# Mutational Analysis of a Modelled Antibody Fv Against Phosphoribosyl-ATP Pyrophosphatase

The most distinctive residue of the site was a glutamate on an exposed helix, an acid set among isoleucines. It belonged to an alphaproteobacterial phosphoribosyl-ATP pyrophosphatase, an enzyme of histidine biosynthesis. The binder was an antibody Fv, altered over successive rounds, each starting from the best design so far, the parent. Every structure and every binding outcome described here was computed by a structure prediction model; none was measured in an assay.

Target sequence: MVDSLDRLYAAVLAAKRADPHTSRTARLLHSGRAKMAKKLAEEAIEVIIDAMHGGREAVIRESADLLYHLVVLWGAAGVNPKDVWKEMDRRERLLGIAEKLPKAAPEPEPRRQIVALESRRLHKRR

Starting Fv, heavy then light chain: VH: QVQLKESGPGLVAPSQSLSITCTVSGLSIDFYIFNWVRQPPGKGLEWLGMITPSGKTSYNSTLKSRLSISKDNSKSQIFLKMNSLQTIDDARYYCVRTDVLFFFNLYWGQGTLVTVSA VL: QAVVTQESALTTSPGETVTLTCRSSTGAVTTNHLANWVQEKPDHLFTGLIGATNNLNPGVPARFSGSLIGDKAALTITGAQTEDEAIYFCALFYNKVWVFGGGTKLTVL

Folding the sequences together gives this model.
């Protein structure tokens, strides 16, 4: 999953130099950040609509559309997906994604939790 | 301040097509669901169909073959086209906005009366 | 195809509490059905009251509330007023389809 988004990002970067008449992604990149952001917002709403009694397959398809537009926006904003993954890893170490009700957290470790996105208890932030 | 205003032909001959335009003022239509709903005289509400922000449509299954919904975001307009009208299609037709981000609330236009003259 | 069923008519008096219900033919009404309540007044004036089961629309009097009661969606008017005499529709959301109930005529004597 992460590898497919990294590959998509590489394709988005290549599309910055492509002819907008021959590439959907190049056309979207040439449309400007405001229009790219608008497309992302539309796809987020489509995911919400499908999650309300939509089938599993519809949510999967719209989630893929949402992720595509997010990566396009990252490309235009100069955001590398690897830095986003690093931030997610940092949050997992400090907060734990699968934390139950609020409790004290274990001592932080410098390395990533590999097997699960769960870690020890969630740390509260102000 | 936000208004949905339906504009239609009033009278339609049998077997002809109906076109109704919903013009929206006071907000951008880009991020909302728009529905068409009708109320025949003295009867309840019948949902006809909707259009999503990305332009996907869904229709009442019994009427689907006769319906087409589209929109033009730049004009703030939503369109209903309905083919092969008969007197059973006499109704007040409403444009209805669904606000997905605000509890899927329904916001109603004034409606426009359509009569199919026999 | 889903059918949404409401009481056809109810009568109440000013100051009383009255509850209207909304039943789905597909089973229990859940929060994912996004129950909406809509008021029809003369002449063909439709006003949304409640969204997503229990969320009061802006500008709607606080005497209106929405809930799930057993397997049904419910609209409760606490301290009914004479201007609440109207027809009330519920709408349930099923996979990009809204289905309206037949409407409840509320009389306030």
């Amino acid at each position: 999953m992460v590898d497919s988004l990294d590959r998509l990002y590489a394709a988005v970067l290549a599309a910055k130099r492509a002819d907008p008449h021959t590439s959907r992604t190049a056309r979207l990149l040439h449309s400007g950040r405001a229009k790219m952001a608008k497309k992302l917002a539309e796809e987020a709403i489509e995911v919400i609509i499908d999650a309300m009694h939509g089938g599993r397959e519809a949510v999967i398809r719209e989630s893929a559309d949402l992720l595509y537009h997010l990566v396009v926006l990252w490309g235009a904003a100069g955001v590398n997906p690897k830095d986003v993954w690093k931030e997610m890893d940092r949050r997992e170490r400090l907060l734990g994604i699968a934390e139950k009700l609020p409790k004290a957290a274990p001592e932080p470790e410098p390395r990533r939790q590999i097997v699960a996105l769960e870690s020890r208890r969630l740390h509260k932030r102000r | 301040q936000v208004q949905l205003k339906e504009s239609g032909p009033g009278l339609v001959a049998p077997s002809q097509s109906l076109s109704i335009t919903c013009t929206v003022s006071g907000l951008s239509i880009d991020f909302y669901i728009f529905n068409w709903v009708r109320q025949p005289p003295g009867k309840g509400l019948e949902w006809l169909g909707m259009i999503t922000p990305s332009g996907k449509t869904s229709y009442n299954s019994t009427l689907k073959s006769r319906l087409s919904i589209s929109k033009d975001n730049s004009k703030s307009q939503i369109f209903l086209k309905m083919n092969s009208l008969q007197t059973i299609d006499d109704a007040r037709y409403y444009c209805v906005r669904t606000d997905v981000l605000f509890f899927f609330n329904l916001y109603w236009g004034q409606g426009t009366l359509v009569t199919v003259s026999a | 195809q889903a059918v949404v069923t409401q009481e056809s008519a109810l009568t109440t008096s000013p100051g009383e509490t009255v509850t209207l219900t909304c039943r789905s033919s597909t089973g229990a009404v859940t929060t994912n059905h996004l129950a909406n309540w809509v008021q029809e007044k003369p002449d063909h004036l439709f006003t949304g009251l409640i969204g997503a089961t229990n969320n009061l629309n802006p500008g709607v009097p606080a005497r209106f509330s929405g809930s799930l009661i057993g397997d049904k969606a419910a609209l409760t008017i606490t301290g009914a007023q004479t201007e609440d005499e109207a027809i009330y529709f519920c709408a349930l959301f099923y996979n990009k389809v809204w289905v309206f109930g037949g409407g409840t005529k509320l009389t306030v004597l």

Residues were numbered sequentially along each chain, not by an antibody scheme. The glutamate was target E46. Around it lay I45, I48, I49 and M52, with further acids at E42, D50 and E62, K38 at one end, and a loop containing H53 and G54 at the other. In the starting model, heavy T52 and S54 hydrogen-bonded to E46, heavy F31 covered K38, A41, E42 and I45, and heavy F104 lay against I48 and M52. Heavy D30 paired with K38, heavy K56 with E62, and light K96 with D50. Light H33 and N95 met the H53 loop.

## Light T30->I

If T30->I was applied to the light chain, binding was predicted to stay about flat, and the parent was kept. T30, in CDR-L1, had made only marginal contact with target H53, and isoleucine did the same. At so slight a contact, exchanging a small polar side chain for a greasy one probably had little to act on.

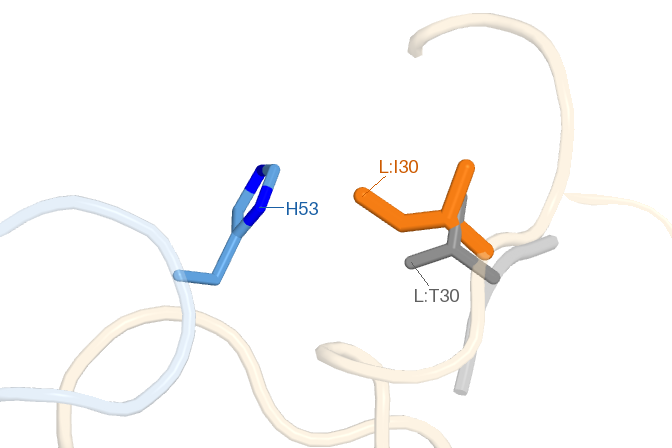
Close-up of light T30->I near target H53, with the old side chain in gray, the new one in orange and the target residue in blue. Each close-up shows one of several predicted models, with close polar atoms joined by dashes; the discussion ignores those that don't recur across predictions.

## Heavy F104->Y

Modeling suggested that, upon F104->Y in the heavy chain, the binder lost a great deal of affinity for the target; the parent stood. F104, in CDR-H3, had been in contact with the nonpolar side chains of I48 and M52. The variant gave no reliable placement, so no new contacts could be read. Tyrosine keeps the ring but adds a polar hydroxyl, which may have suited these neighbours poorly.

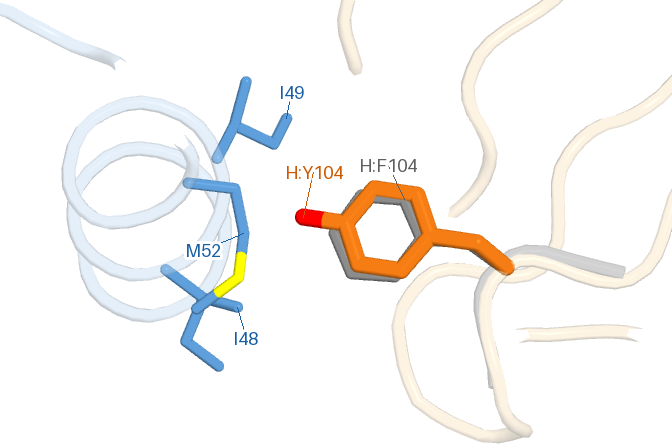
Close-up of heavy F104->Y, the variant laid onto the earlier design's pose, with target I48, I49 and M52.

## Light N32->A with H33->N

Variant N32->A, H33->N on the light chain; predicted affinity increased relative to the running best, and this design became the parent. Both residues sit in CDR-L1. Before, N32 had lain at the margin of M52 and H53 while H33 rested on H53. Afterwards the roles were reversed: A32 rested on H53 and N33 only grazed it. Light Y94 also came against H53, and the backbones of light N95 and H53 formed a hydrogen bond. The smaller side chains may have allowed a closer approach to the loop, but the two mutations were never separated.

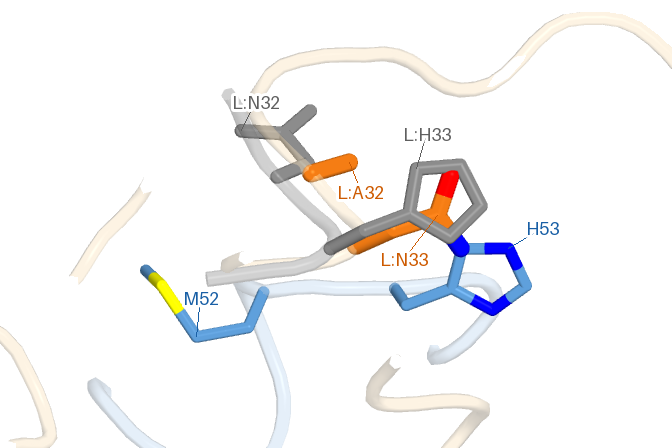
Close-up of light N32->A and H33->N, with target M52 and H53.

## Heavy F31->D with P53->A, and light F93->W

With heavy F31->D and P53->A and light F93->W, the binder was expected to bind the target far less avidly, and the parent was retained. F31, in CDR-H1, had covered K38, A41, E42 and I45; P53, in CDR-H2, had touched I45; and F93, in CDR-L3, had met M52. No dependable pose emerged for the variant. An aspartate at position 31 would trade a broad nonpolar surface for a charge near the acidic E42, a plausible liability, though the blame cannot be divided among the three mutations.

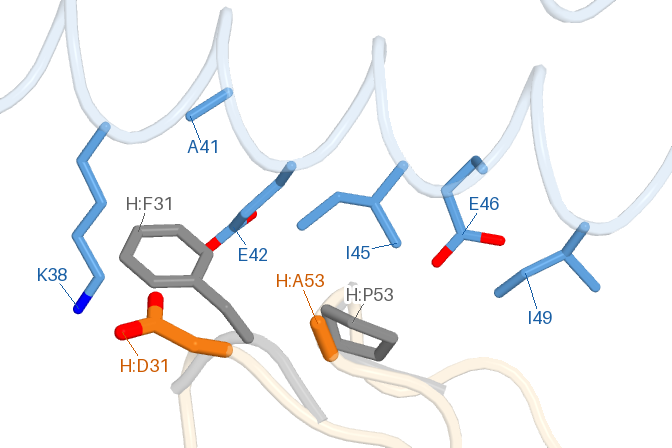
Close-up of heavy F31->D and P53->A, the variant laid onto the earlier design's pose, with target K38, A41, E42, I45, E46 and I49.

## Heavy S54->T, with light N33->Q and L34->E

Heavy S54->T with light N33->Q and L34->E, against the target: strongly unfavorable, by prediction. The parent was unchanged. S54, in CDR-H2, had hydrogen-bonded to E46 through both its side chain and its backbone. In CDR-L1, N33 had grazed H53 and L34 had lain against M52. The variant's placement was too uncertain to interpret. Glutamate at position 34 would put a charge where a nonpolar side chain had met M52, which may have contributed, but the three changes came together.

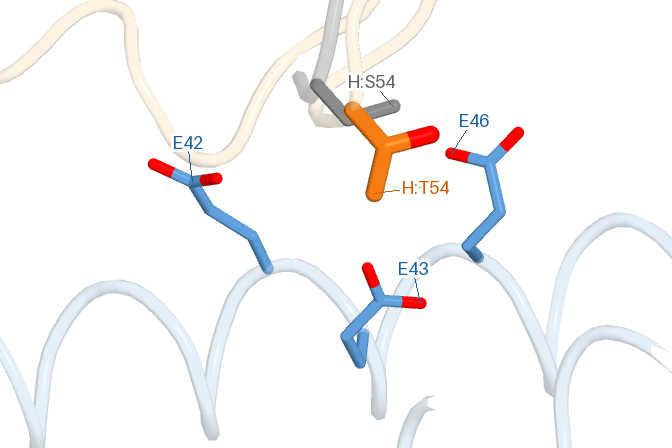
Close-up of heavy S54->T, with target E42, E43 and E46.

## Heavy F31->I

Model output for F31->I in the heavy chain: impaired binding to the target, and the mutation was not carried forward. Here position 31 was tested alone. Phenylalanine had reached K38, A41, E42 and I45, whereas isoleucine made only a fringe contact with I45. Heavy P53 gained contact with E42, and heavy L101 with I45, but these did not offset the loss in the prediction. The likely reason is size: the branched aliphatic side chain spans less surface than the aromatic ring.

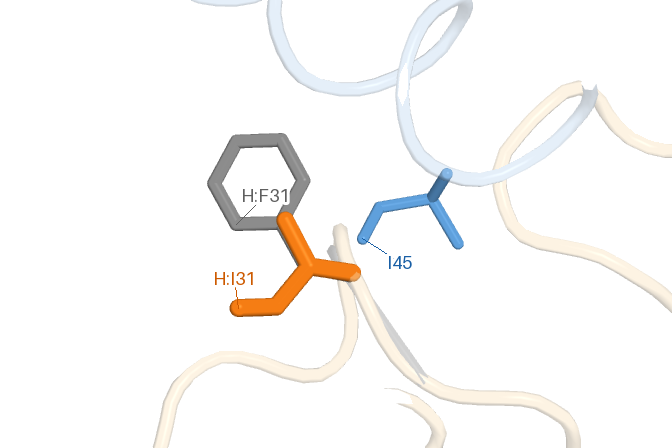
Close-up of heavy F31->I, the old binder laid onto the new pose, with target I45.

## Heavy F31->Y with P53->M and L101->V

If F31->Y, P53->M and L101->V were applied together to the heavy chain, binding was predicted to go down sharply, so the parent remained. F31 had made the broad contact described above, P53 had touched I45, and L101, in CDR-H3, had skirted I48. The model gave no trustworthy arrangement for the variant. Tyrosine retains the ring and methionine is nonpolar, so the old contacts alone do not explain so large a drop, nor show which mutation caused it.

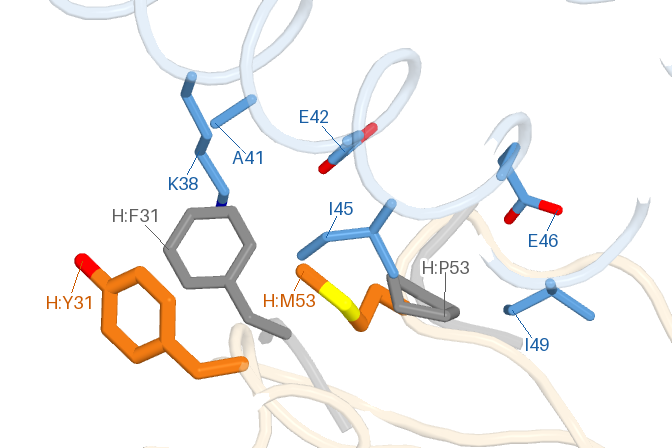
Close-up of heavy F31->Y and P53->M, the variant laid onto the earlier design's pose, with target K38, A41, E42, I45, E46 and I49.

## Heavy F31->Q, with light N33->Y and Y94->H

Modeling suggested that, upon heavy F31->Q with light N33->Y and Y94->H, the binder lost much of its affinity for the target. The parent was kept. Q31 held on to I45 but gave up K38, A41 and E42. In the light chain, Y33 and H94 made no lasting contact, although Y94 had previously rested on H53. The pose shifted: light F93 left M52, the backbone hydrogen bond between N95 and H53 disappeared, and heavy D30 came near E42, acid facing acid. That repulsion and the lost nonpolar contact probably both counted, but the mutations cannot be ranked.

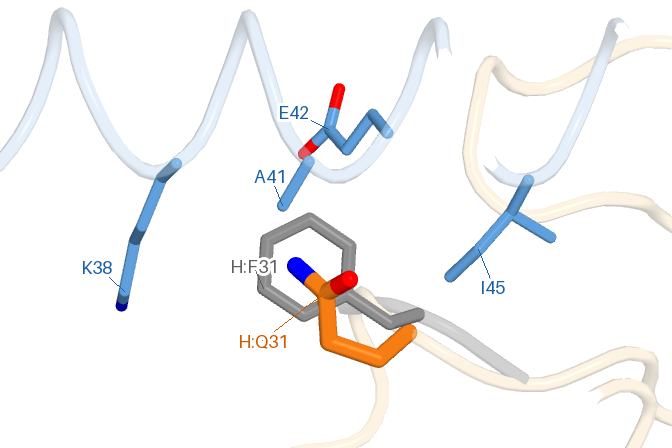
Close-up of heavy F31->Q, the old binder laid onto the new pose, with target K38, A41, E42 and I45.

## Heavy F104->L with light A32->N

Variant heavy F104->L, light A32->N; predicted affinity decreased greatly relative to the running best, which stayed in place. F104 had been in contact with I48 and M52, and A32 with H53. The variant could not be placed reliably. Leucine is nonpolar but has no aromatic ring, and that loss may have mattered. The simultaneous return of asparagine at light position 32 leaves the cause open.

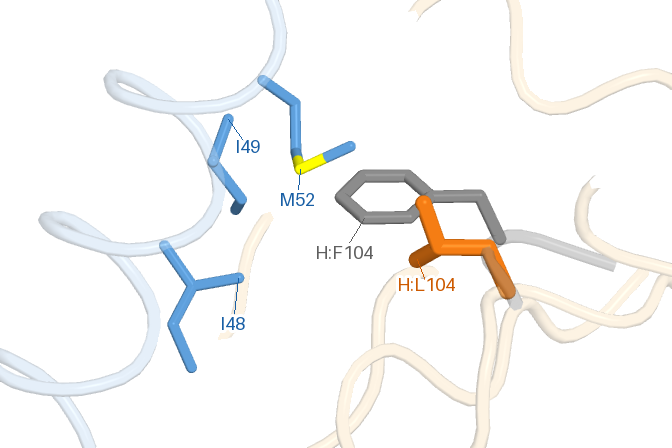
Close-up of heavy F104->L, with target I48, I49 and M52.

## Light A32->N with Y94->S and V97->L

With A32->N, Y94->S and V97->L in the light chain, the binder was expected to bind the target less avidly, and the parent was not replaced. N32 made only marginal contacts with M52 and H53, and S94 was reduced to a similar brush with H53. F93 also lost M52. Position 97, in CDR-L3, had no steady target contact before or after. Serine offers far less surface than tyrosine, a probable part of the deficit, though the mutations were not isolated.

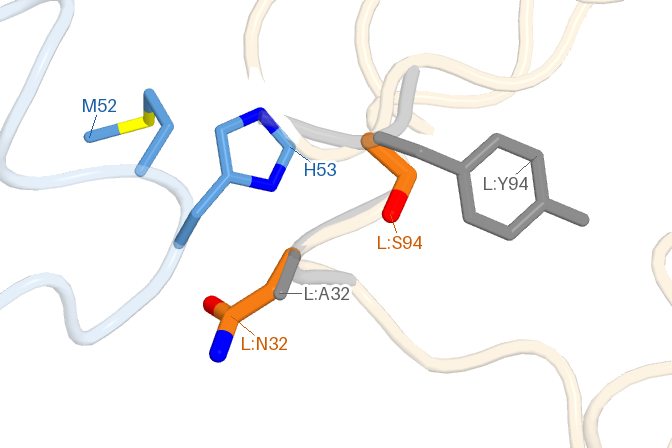
Close-up of light A32->N and Y94->S, the old binder laid onto the new pose, with target M52 and H53.

## Light K96->R

K96->R in the light chain, against the target: favorable, by prediction. The variant became the parent. K96, in CDR-L3, had paired with D50 and lain against I49. R96 kept both contacts and added a salt bridge with E46. Since this was the only mutation, the predicted gain belongs to it. Arginine's broader charged group probably suited a site with two acids within reach.

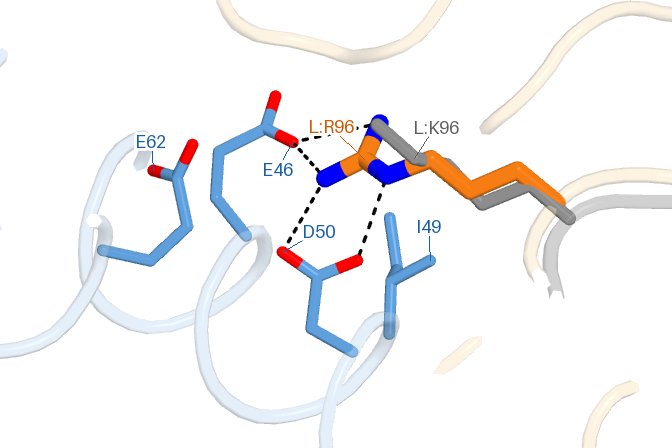
Close-up of light K96->R, with target E46, I49, D50 and E62.

## Heavy T98->W with F102->I, and light A32->G

Model output for heavy T98->W and F102->I with light A32->G: improved binding to the target, and all three mutations were carried forward. In CDR-H3, T98 had made no steady contact, while W98 lay against I49; position 102 touched nothing lasting in either form. G32 fell back to marginal contact with M52 and H53. The pose shifted, bringing heavy I33 and L101 onto I45 and K56 onto E46. In exchange, F31 left E42, T52 left I49, and S54 lost its backbone hydrogen bond to E46. The new nonpolar contact of tryptophan is a reasonable source of the gain, but it was not tested alone.

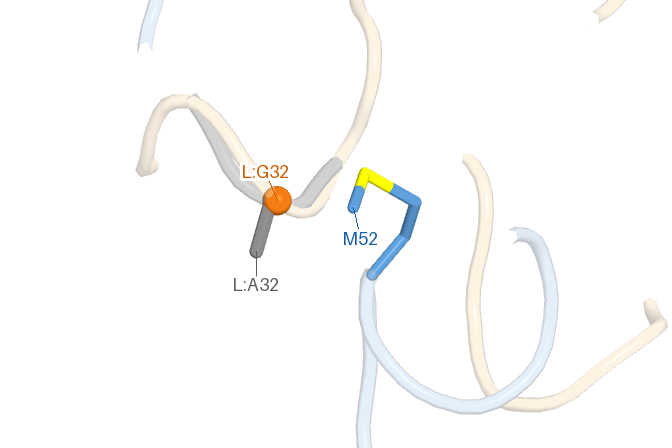
Close-up of light A32->G, the old binder laid onto the new pose, with target M52.

## Heavy T52->L with Y107->N, and light N55->W

If heavy T52->L and Y107->N and light N55->W were applied to the binder, binding was predicted to go down sharply, and the parent was kept. T52, in CDR-H2, had hydrogen-bonded to E46; L52 met I49 instead. N107 and W55 made no steady contact, as before mutation. Heavy K56 gained a salt bridge with E46 and V100 a contact with I45, yet F31 lost I45 and I33 lost both I45 and I49. Leucine cannot hydrogen-bond through its side chain, which probably hurt beside E46, though the other mutations may have contributed.

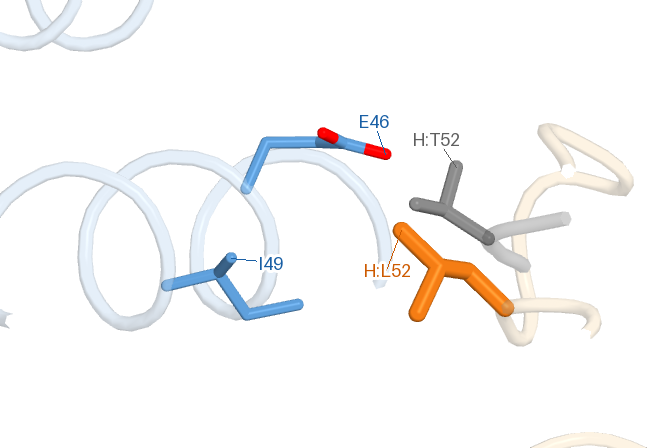
Close-up of heavy T52->L, with target E46 and I49.

## Light P58->V

Modeling suggested that, upon P58->V in the light chain, the binder retained about the same affinity for the target, so the parent stood. P58, in CDR-L2, had no steady target contact. V58 touched target R120, away from the main site, and the pose shifted. A lone contact between a small nonpolar side chain and a charged residue probably added little.

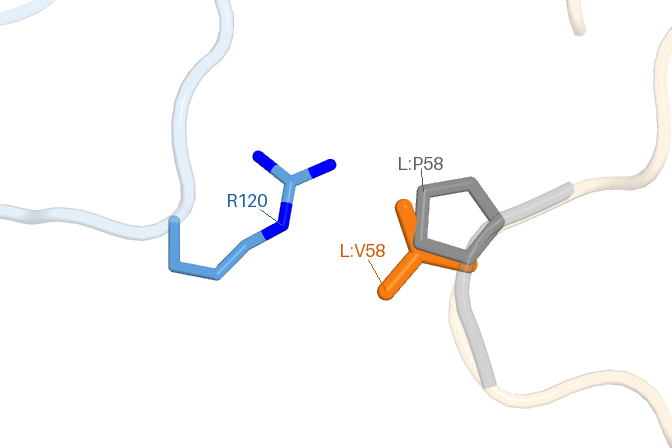
Close-up of light P58->V, the old binder laid onto the new pose, with target R120.

## Heavy S54->T

Variant S54->T on the heavy chain, now alone; predicted affinity decreased relative to the running best, and the parent was kept. T54 preserved the contact with E42 and the hydrogen bond to E46, and also lay against E46. Elsewhere F31 regained E42, V100 reached I45, and light R96 added a salt bridge with E62, while K56 lost its contact with E46. On balance these changes look favorable, so the contacts do not explain the result.

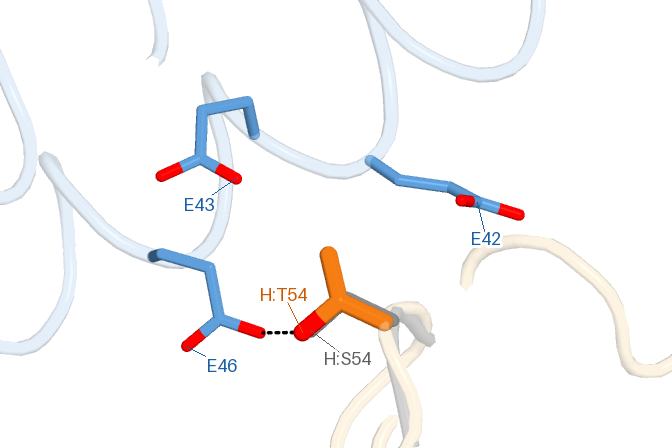
Close-up of heavy S54->T, the old binder laid onto the new pose, with target E42, E43 and E46.

## The best design

The overall best was the parent established by heavy T98->W and F102->I with light A32->G, which also carried light H33->N and K96->R. It was predicted to bind far better than the starting Fv, with moderate confidence in its modelled interface.

Final Fv, heavy then light chain: VH: QVQLKESGPGLVAPSQSLSITCTVSGLSIDFYIFNWVRQPPGKGLEWLGMITPSGKTSYNSTLKSRLSISKDNSKSQIFLKMNSLQTIDDARYYCVRWDVLIFFNLYWGQGTLVTVSA VL: QAVVTQESALTTSPGETVTLTCRSSTGAVTTGNLANWVQEKPDHLFTGLIGATNNLNPGVPARFSGSLIGDKAALTITGAQTEDEAIYFCALFYNRVWVFGGGTKLTVL

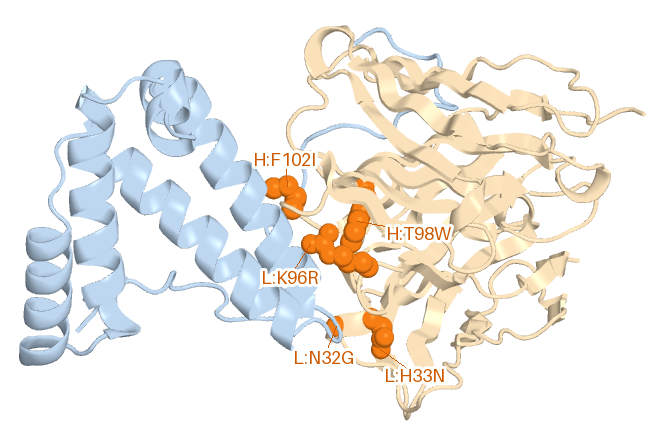
The whole final complex, with the target in pale blue, the binder in pale orange, and the side chains that differ from the start as orange spheres.

## What this target wants from a binder

The predictions favor a binder that meets both characters of the helix, greasy and acidic. For the nonpolar face, they favor phenylalanine at heavy 31, where isoleucine alone was worse and aspartate, tyrosine and glutamine all fell within losing combinations. They also favor phenylalanine at heavy 104: tyrosine alone was much worse, and leucine failed alongside another mutation. Tryptophan at heavy 98 is promising against I49, but its share of the gain is unproven.

For the acids, the clearest lesson is arginine at light 96, which spanned E46 and D50 in the model. Serine at heavy 54 is preferred over threonine, for reasons the contacts do not reveal. Threonine at heavy 52, which hydrogen-bonded to E46, is best kept, though leucine was tried there only in company.

Toward the H53 loop, the predictions favor small residues at light 32 and asparagine at light 33, which hydrogen-bonded to H53 in the final model. Tyrosine at light 94 is worth keeping, since histidine and serine there appeared only in losing sets. All of this light-chain advice rests on combined mutations. Light 30 and 58 tolerated change but offered no predicted gain. The main things to avoid are polar or shorter replacements for the heavy-chain phenylalanines and, more tentatively, acidic side chains facing this already acidic helix.